# A nanobody against D-alanine--poly(Phosphoribitol) ligase subunit 2

The target was D-alanine--poly(Phosphoribitol) ligase subunit 2 from Fournierella.

Target sequence: MNEAQFEQKVRCLLAEACGSSAALNEGADLLETGLLDSLALITLLAGLEDMGVEIQPTQVERDAFRTADSIAELCKTFARQAGVVV

Starting nanobody, numbered sequentially along the chain: DVQLQESGGGSVQAGGSLTLSCTASGLTFSILFMGWYRQAPGKERELIATILNSGITDYKDSVQGRFIITRDNTGDNTKSTVTLQMNRLKPEDTAVYYCNTFSLRTNRDTWGQGTRVTVSS

Predicted starting complex, target first:
Amino acid sequence: MNEAQFEQKVRCLLAEACGSSAALNEGADLLETGLLDSLALITLLAGLEDMGVEIQPTQVERDAFRTADSIAELCKTFARQAGVVV
Amino acid sequence: DVQLQESGGGSVQAGGSLTLSCTASGLTFSILFMGWYRQAPGKERELIATILNSGITDYKDSVQGRFIITRDNTGDNTKSTVTLQMNRLKPEDTAVYYCNTFSLRTNRDTWGQGTRVTVSS
Repeated sequence: MNEAQFEQKVRCLLAEACGSSAALNEGADLLETGLLDSLALITLLAGLEDMGVEIQPTQVERDAFRTADSIAELCKTFARQAGVVV
Repeated sequence: DVQLQESGGGSVQAGGSLTLSCTASGLTFSILFMGWYRQAPGKERELIATILNSGITDYKDSVQGRFIITRDNTGDNTKSTVTLQMNRLKPEDTAVYYCNTFSLRTNRDTWGQGTRVTVSS
């Protein structure tokens, strides 16, 4: 899939994992608001693994998970390395 | 295997309404979303509306406020029907409309055959 298609799926997965479309609002702080709690993070990482992207959360900066945009960029970086996107 | 059956396309005058329907069957696993794409002549296929498994919806700006996506998951876990209500149609809405679903477990999109919508001025 191309990067735009992958990012769209990641944004859908993030909203589903957090249980709210507020997770996708521009600039929304997912860590401070608690929208991306431990269960949501596990759900997100499991869905990414199903799409062929494995991210070890201990290998990335915590701030990479702060917003929908930072998550999308993180996931695209790992997707390129895994050959999931063209 | 997931199968999609679309209906509801046709011809309508500008300002009119149409309702598209898509039934996904063979759902033996959760899907992340169902959505509608459209492809106008000479253009790329574009996503216009989605509904997530949770019921969260999203729309492309060009259809926001005119199109409404809804889902009916009747008591049969193996089927889901998604409806796209299209109101205040414009000639630029003329396209082939495709139902789409994405499954995390298969990492695969499934597409309907497409249904043609023609909006005359």

All structures and outcomes here were computed predictions, not measurements.

## CDR2 and the target's helix and adjoining loop

Trial 1 made the substitution S54N in CDR2, where the binder's Ser54 formed two hydrogen bonds to target Glu16, one involving the backbone. The change was expected to reduce affinity sharply. The variant could not be placed reliably on the target, so its contacts were unknown. Asparagine can also donate hydrogen bonds, but its larger side chain may not have fitted so close to Glu16.

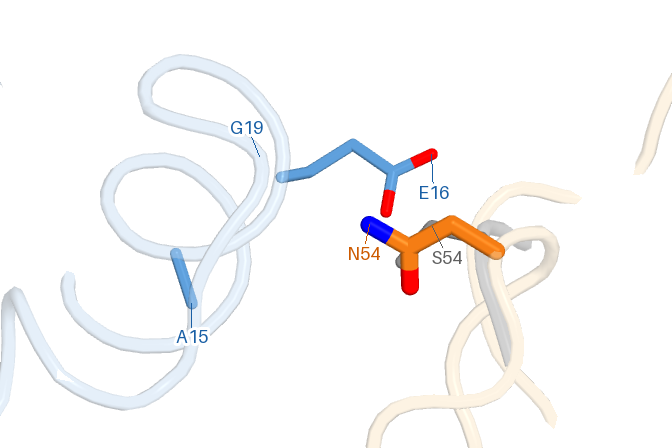
S54N overlaid on the earlier pose near Ala15, Glu16 and Gly19, with the old side chain in gray, the new one in orange and target residues in blue. Throughout, dashed lines are the polar contacts of just the one model drawn; the description keeps to bonds found in a majority of the models.

Trial 2 tested I56K. The binder's Ile56 rested against target Gly19 and Ser20, in a loop, and the helical Ser21 just beyond. A large loss of affinity was predicted, again without a dependable pose. A compact hydrocarbon side chain can lie closely against such small residues, and a long, charged lysine was probably a poor replacement.

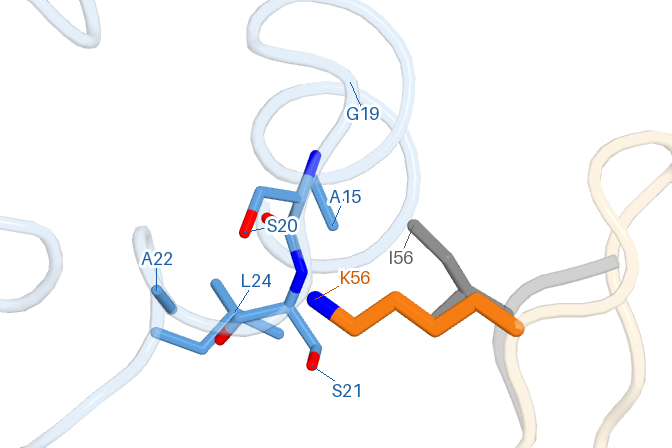
I56K overlaid on the earlier pose, with target Ala15, Gly19, Ser20 and Ser21.

Trial 3 combined F33G in CDR1 with I56T. The binder's Phe33 lay on target Gln8, Lys9 and Cys12, while Ile56 covered Gly19 through Ser21. Together, the substitutions were expected to reduce affinity. Gly33 made no lasting contact, and Thr56 kept the two serines but lost Gly19. The binder's Tyr37 and Asn53 gained hydrogen bonds to target Gln8 and Glu16, respectively, and other packing shifted. These gains apparently did not repay the lost nonpolar surface, though the cost could not be divided between the two substitutions.

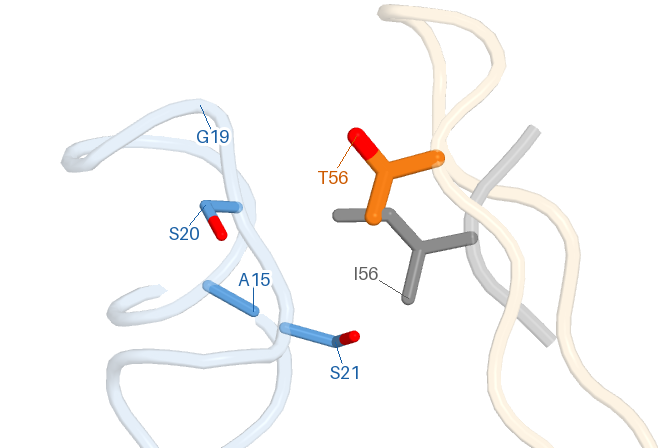
I56T beside target Ala15, Gly19, Ser20 and Ser21.

## CDR3 and CDR1 against the target's helices

Trial 4 paired F102E with L104A in CDR3. In the starting nanobody, still the working design, Phe102 touched target Lys9 and Met51, and Leu104 touched Gly47 and Met51. Affinity was expected to fall steeply, and no reliable complex emerged. One substitution added a charge and the other shortened a side chain, so between them they probably stripped away much of the nonpolar cover over Met51.

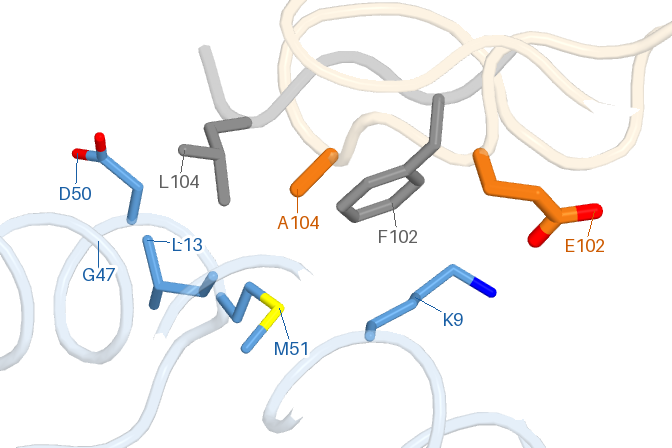
F102E and L104A overlaid on the earlier pose, with target Lys9, Leu13, Gly47, Asp50 and Met51.

Trial 5 introduced L104E alone, replacing the binder leucine that sat on target Gly47 and Met51. This was expected to reduce affinity greatly, and the binding pose became uncertain. A carboxylate is costly to remove from water, and neither glycine nor methionine offers a countercharge. The target's nearby Asp50 may also have repelled it.

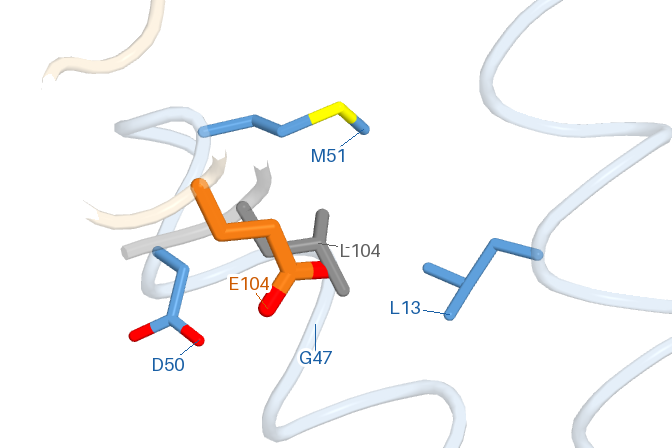
L104E overlaid on the earlier pose, with target Leu13, Gly47, Asp50 and Met51.

In trial 6, F102D exchanged the binder's ring against target Lys9 and Met51 for a short acid. The prediction was for much weaker binding, with no trustworthy pose. Although aspartate could in principle pair with Lys9, a lysine also has a long hydrocarbon stem, and covering that stem and its neighbors seemed to matter more at this position.

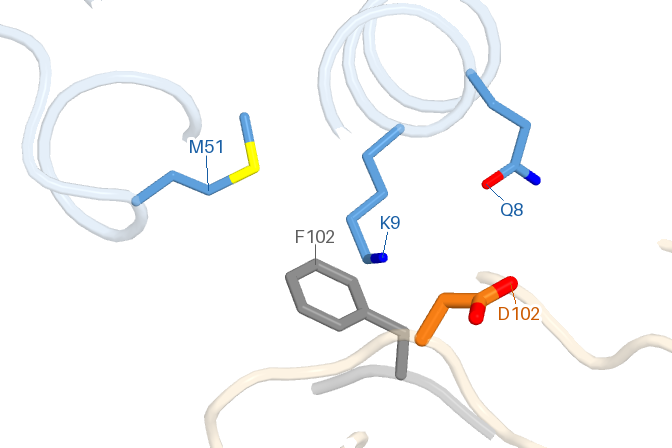
F102D overlaid on the earlier pose, with target Gln8, Lys9 and Met51.

Trial 7 made L32M in CDR1, where the binder's leucine contacted target Cys12, Leu13 and Glu16. The substitution was expected to reduce affinity. Met32 retained Cys12 and Leu13 but not Glu16. The binder's Ser54 also lost its backbone hydrogen bond to Glu16, and its Leu104 lost target Gly47. Since both side chains are nonpolar, the likely difference was shape, with branched leucine seating the surrounding loops better than flexible methionine.

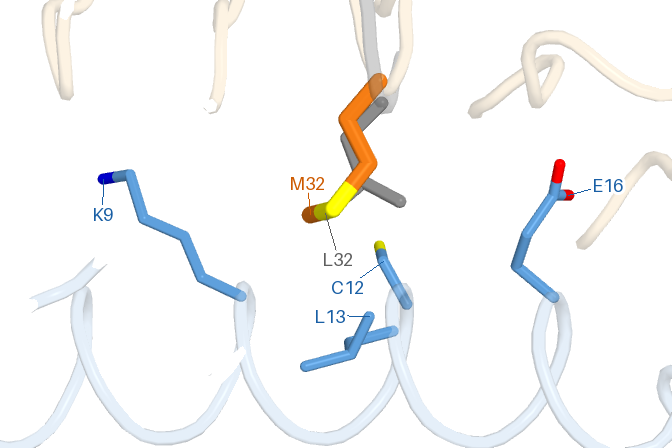
L32M against target Lys9, Cys12, Leu13 and Glu16.

Trial 8 tested F102L, putting an aliphatic side chain where the binder's phenylalanine met target Lys9 and Met51. A severe drop in affinity was expected, and the variant had no well-defined position on the target. Nonpolar character alone thus appeared insufficient here. The site probably needed the breadth and flatness of a ring.

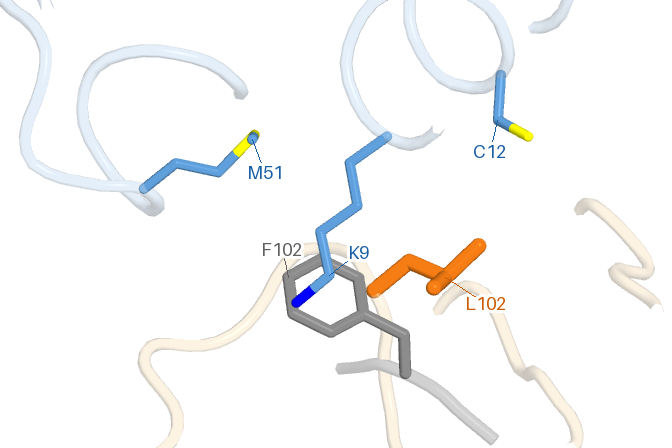
F102L with target Lys9, Cys12 and Met51.

## Positions at the edge of the interface

Trial 9 made R105K in CDR3, at a binder arginine with no persistent target contact. The substitution was expected to enhance affinity and was carried into the working design. Lys105 kept the positive charge and made no steady contact either, so the contacts did not explain the gain.

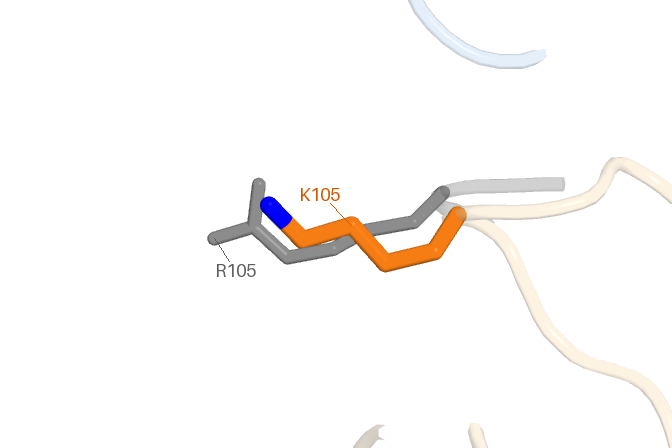
R105K, with no target residue close enough to be drawn.

Trial 10 introduced T50Y in CDR2. The binder's Thr50 only grazed target Gln8 and Cys12. Predicted affinity rose, and Tyr50 joined Lys105 in the working design. The tyrosine itself merely brushed target Leu24, but contacts around it were rearranged. The binder's Phe102 gained packing on target Gln8 and Cys12, and its Ser103 gained a backbone hydrogen bond to Lys9. Meanwhile, binder Phe33 lost Gln8 and Lys9, and framework Leu47 lost Gln8. The larger side chain may have helped indirectly, by settling CDR3 more closely on this helix.

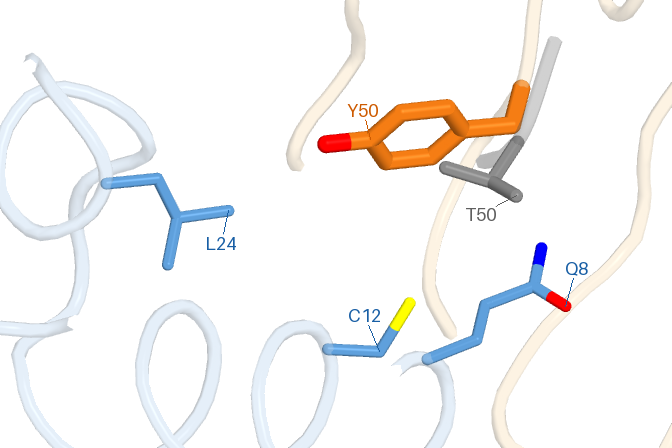
T50Y near target Gln8, Cys12 and Leu24.

Trial 11 lengthened a CDR3 acid with D109E. The binder's Asp109 had formed a salt bridge with target Lys9 at the start, but touched it only lightly in the working design. Affinity was expected to stay about the same, and the substitution was not adopted. Glu109 made glancing contacts with target Gln5 and Gln8, while binder Phe102 lost Cys12. This peripheral position seemed able to accommodate either acid.

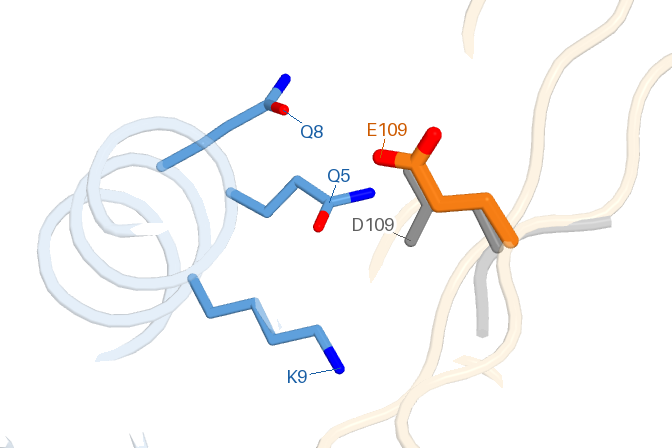
D109E near target Gln5, Gln8 and Lys9.

## CDR3 positions 102 and 104

Trial 12 combined F102W and L104P. At this stage the binder's Phe102 lay against target Gln8, Lys9 and Cys12, and Leu104 against Leu13, Gly47 and Met51. The pair was expected to enhance affinity, and both entered the working design.

Trp102 packed on Lys9 and Cys12, and Pro104 kept all three of leucine's partners. The binder's Lys105 now formed a salt bridge with target Asp50, its Tyr50 reached Cys12, and its Ile56 reached Ala15. In exchange, binder Leu32 lost Cys12, and binder Ser103 and Thr106 lost backbone hydrogen bonds to Lys9. Tryptophan offers a broader ring and proline restricts the backbone, so together they may have held CDR3 in a better-fitting shape. Their separate shares of the gain were unknown.

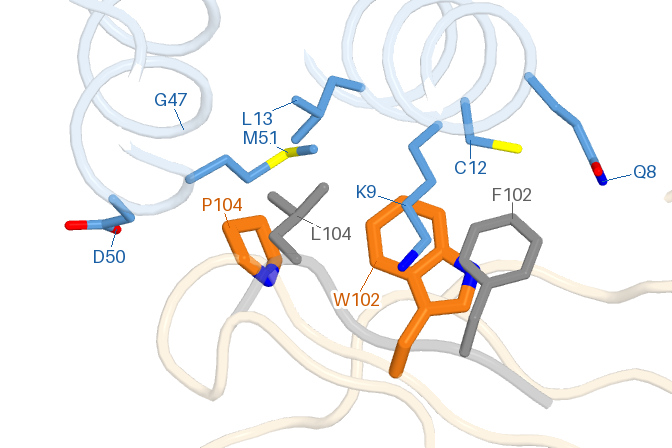
F102W and L104P against target Lys9, Cys12, Leu13, Gly47, Asp50 and Met51.

Trial 13 tested P104I, replacing the binder proline that contacted target Leu13, Gly47 and Met51. Lower affinity was expected, so proline stayed. Ile104 kept Gly47 and Met51 and touched Asp50, but both it and the binder's Leu32 lost target Leu13. With Trp102 present, proline's compact, rigid ring probably fitted this spot better than a branched side chain.

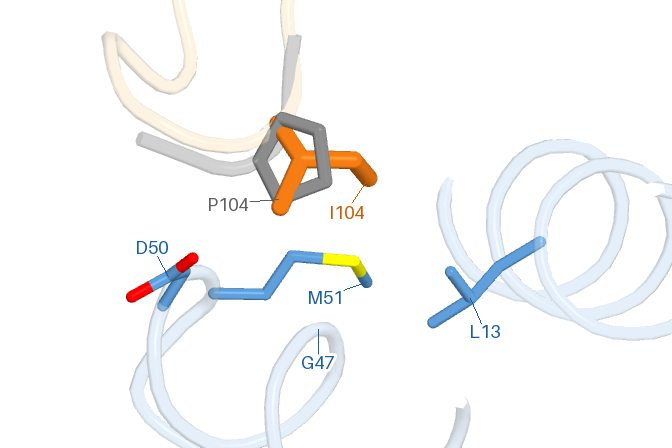
P104I with target Leu13, Gly47, Asp50 and Met51.

Trial 14 made W102Y and P104L together. The binder's Trp102 had covered target Lys9 and Cys12, and Pro104 had covered Leu13, Gly47 and Met51. This combination was expected to reduce affinity substantially. Tyr102 held only Lys9, and Leu104 only Gly47 and Met51, although binder Leu32 and Leu47 regained target Cys12 and Gln8, respectively. The variant differed from the earlier working design with Phe102 and Leu104 by just a hydroxyl group, which suggested that a polar tip on the ring was unwelcome. Losing proline may have added to the cost.

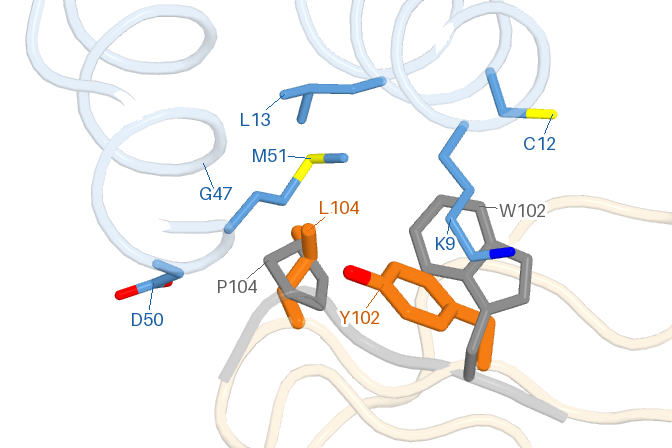
W102Y and P104L with target Lys9, Cys12, Leu13, Gly47 and Met51.

Trial 15 made the single substitution W102V, at the binder ring lying on target Lys9 and Cys12. Far weaker binding was predicted, and the complex could not be modelled with confidence. Like leucine before it, valine was nonpolar but presumably too small to replace an aromatic face.

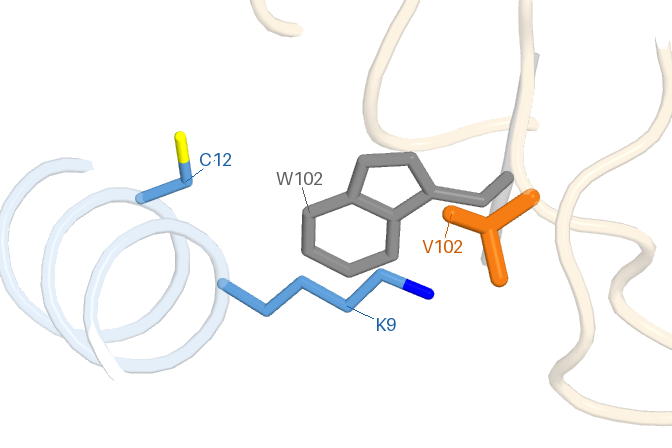
W102V overlaid on the earlier pose, with target Lys9 and Cys12.

## CDR2 positions 56 and 54

Trial 16 tested I56N. In the working design, the binder's Ile56 spanned target Ala15, Gly19, Ser20 and Ser21. The substitution was expected to reduce affinity markedly and left no dependable pose. Asparagine is close to isoleucine in size, so its polarity or shape was the likelier problem. Taken with the lysine and threonine variants, this suggested a preference for branched, nonpolar packing, despite the neighboring serines.

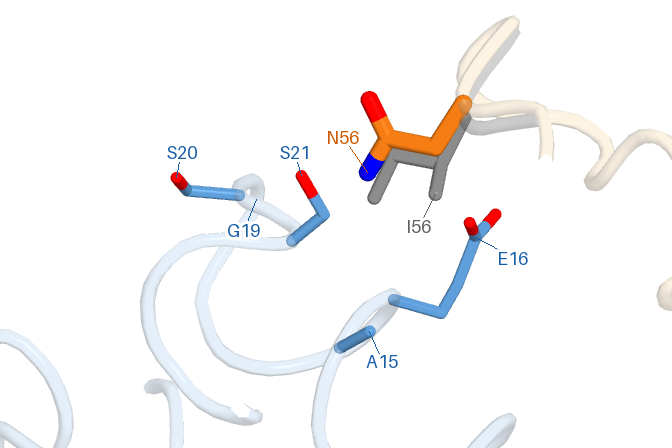
I56N overlaid on the earlier pose, with target Ala15, Glu16, Gly19, Ser20 and Ser21.

Trial 17 made S54G, removing the side chain of the binder serine that hydrogen bonded twice to target Glu16. Essentially no change in affinity was expected, and the working design kept serine. Gly54 preserved the backbone hydrogen bond alone. The hydroxyl therefore seemed dispensable, and the earlier loss with asparagine more likely reflected crowding or a disturbed backbone.

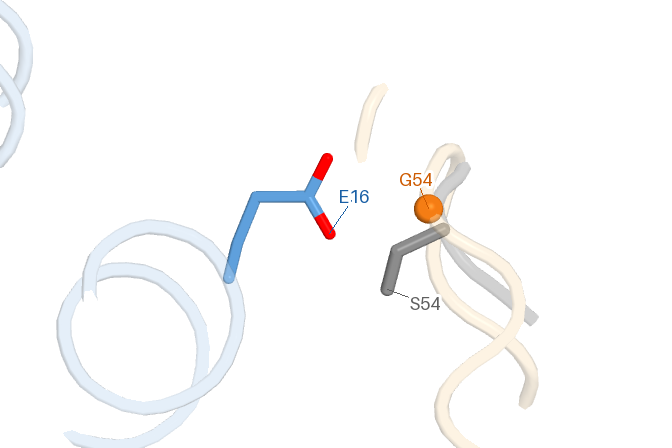
S54G beside target Glu16.

## The complex and the target's preferences

The best design overall was the one from trial 12, carrying T50Y, F102W, L104P and R105K. It had a confidently modelled interface and was expected to bind far more strongly than the starting nanobody.

Final sequence: DVQLQESGGGSVQAGGSLTLSCTASGLTFSILFMGWYRQAPGKERELIAYILNSGITDYKDSVQGRFIITRDNTGDNTKSTVTLQMNRLKPEDTAVYYCNTWSPKTNRDTWGQGTRVTVSS

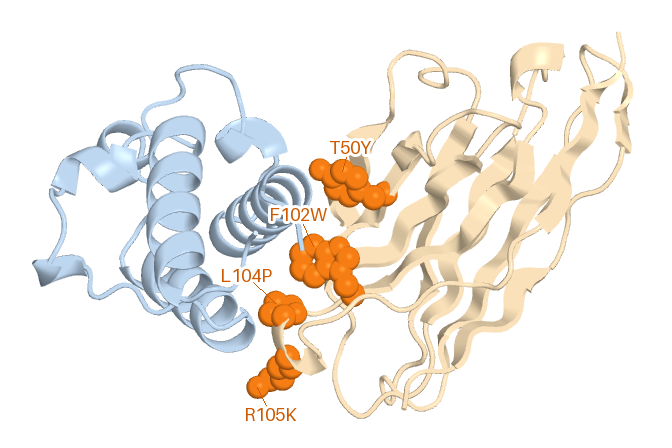
The whole final complex, with the target in pale blue, the binder in pale orange and the side chains that differ from the start as orange spheres.

The predictions favored nonpolar cover over the target's helices, led by CDR3. Binder position 102 called for a large aromatic ring on target Lys9 and Cys12, and position 104 for a nonpolar residue against Leu13, Gly47 and Met51. Tryptophan with proline was the best pairing tried. Leucine was preferred to methionine at binder position 32, beside target Leu13 and Glu16, while the binder's Phe33, Tyr50 and Leu52 gathered around target Cys12.

In CDR2, the predictions favored isoleucine at position 56, over target Ala15 and Gly19 through Ser21, and a small residue at 54 that kept the backbone hydrogen bond to target Glu16. At the rim, binder Lys105 and Asp109 paired with target Asp50 and Lys9 in the final model, although lysine helped before its bridge appeared and glutamate was tolerated at 109 when tried. The binder changes to avoid were acids at 102 or 104, aliphatic residues and probably tyrosine at 102, charged or polar residues at 56, and added bulk at 54.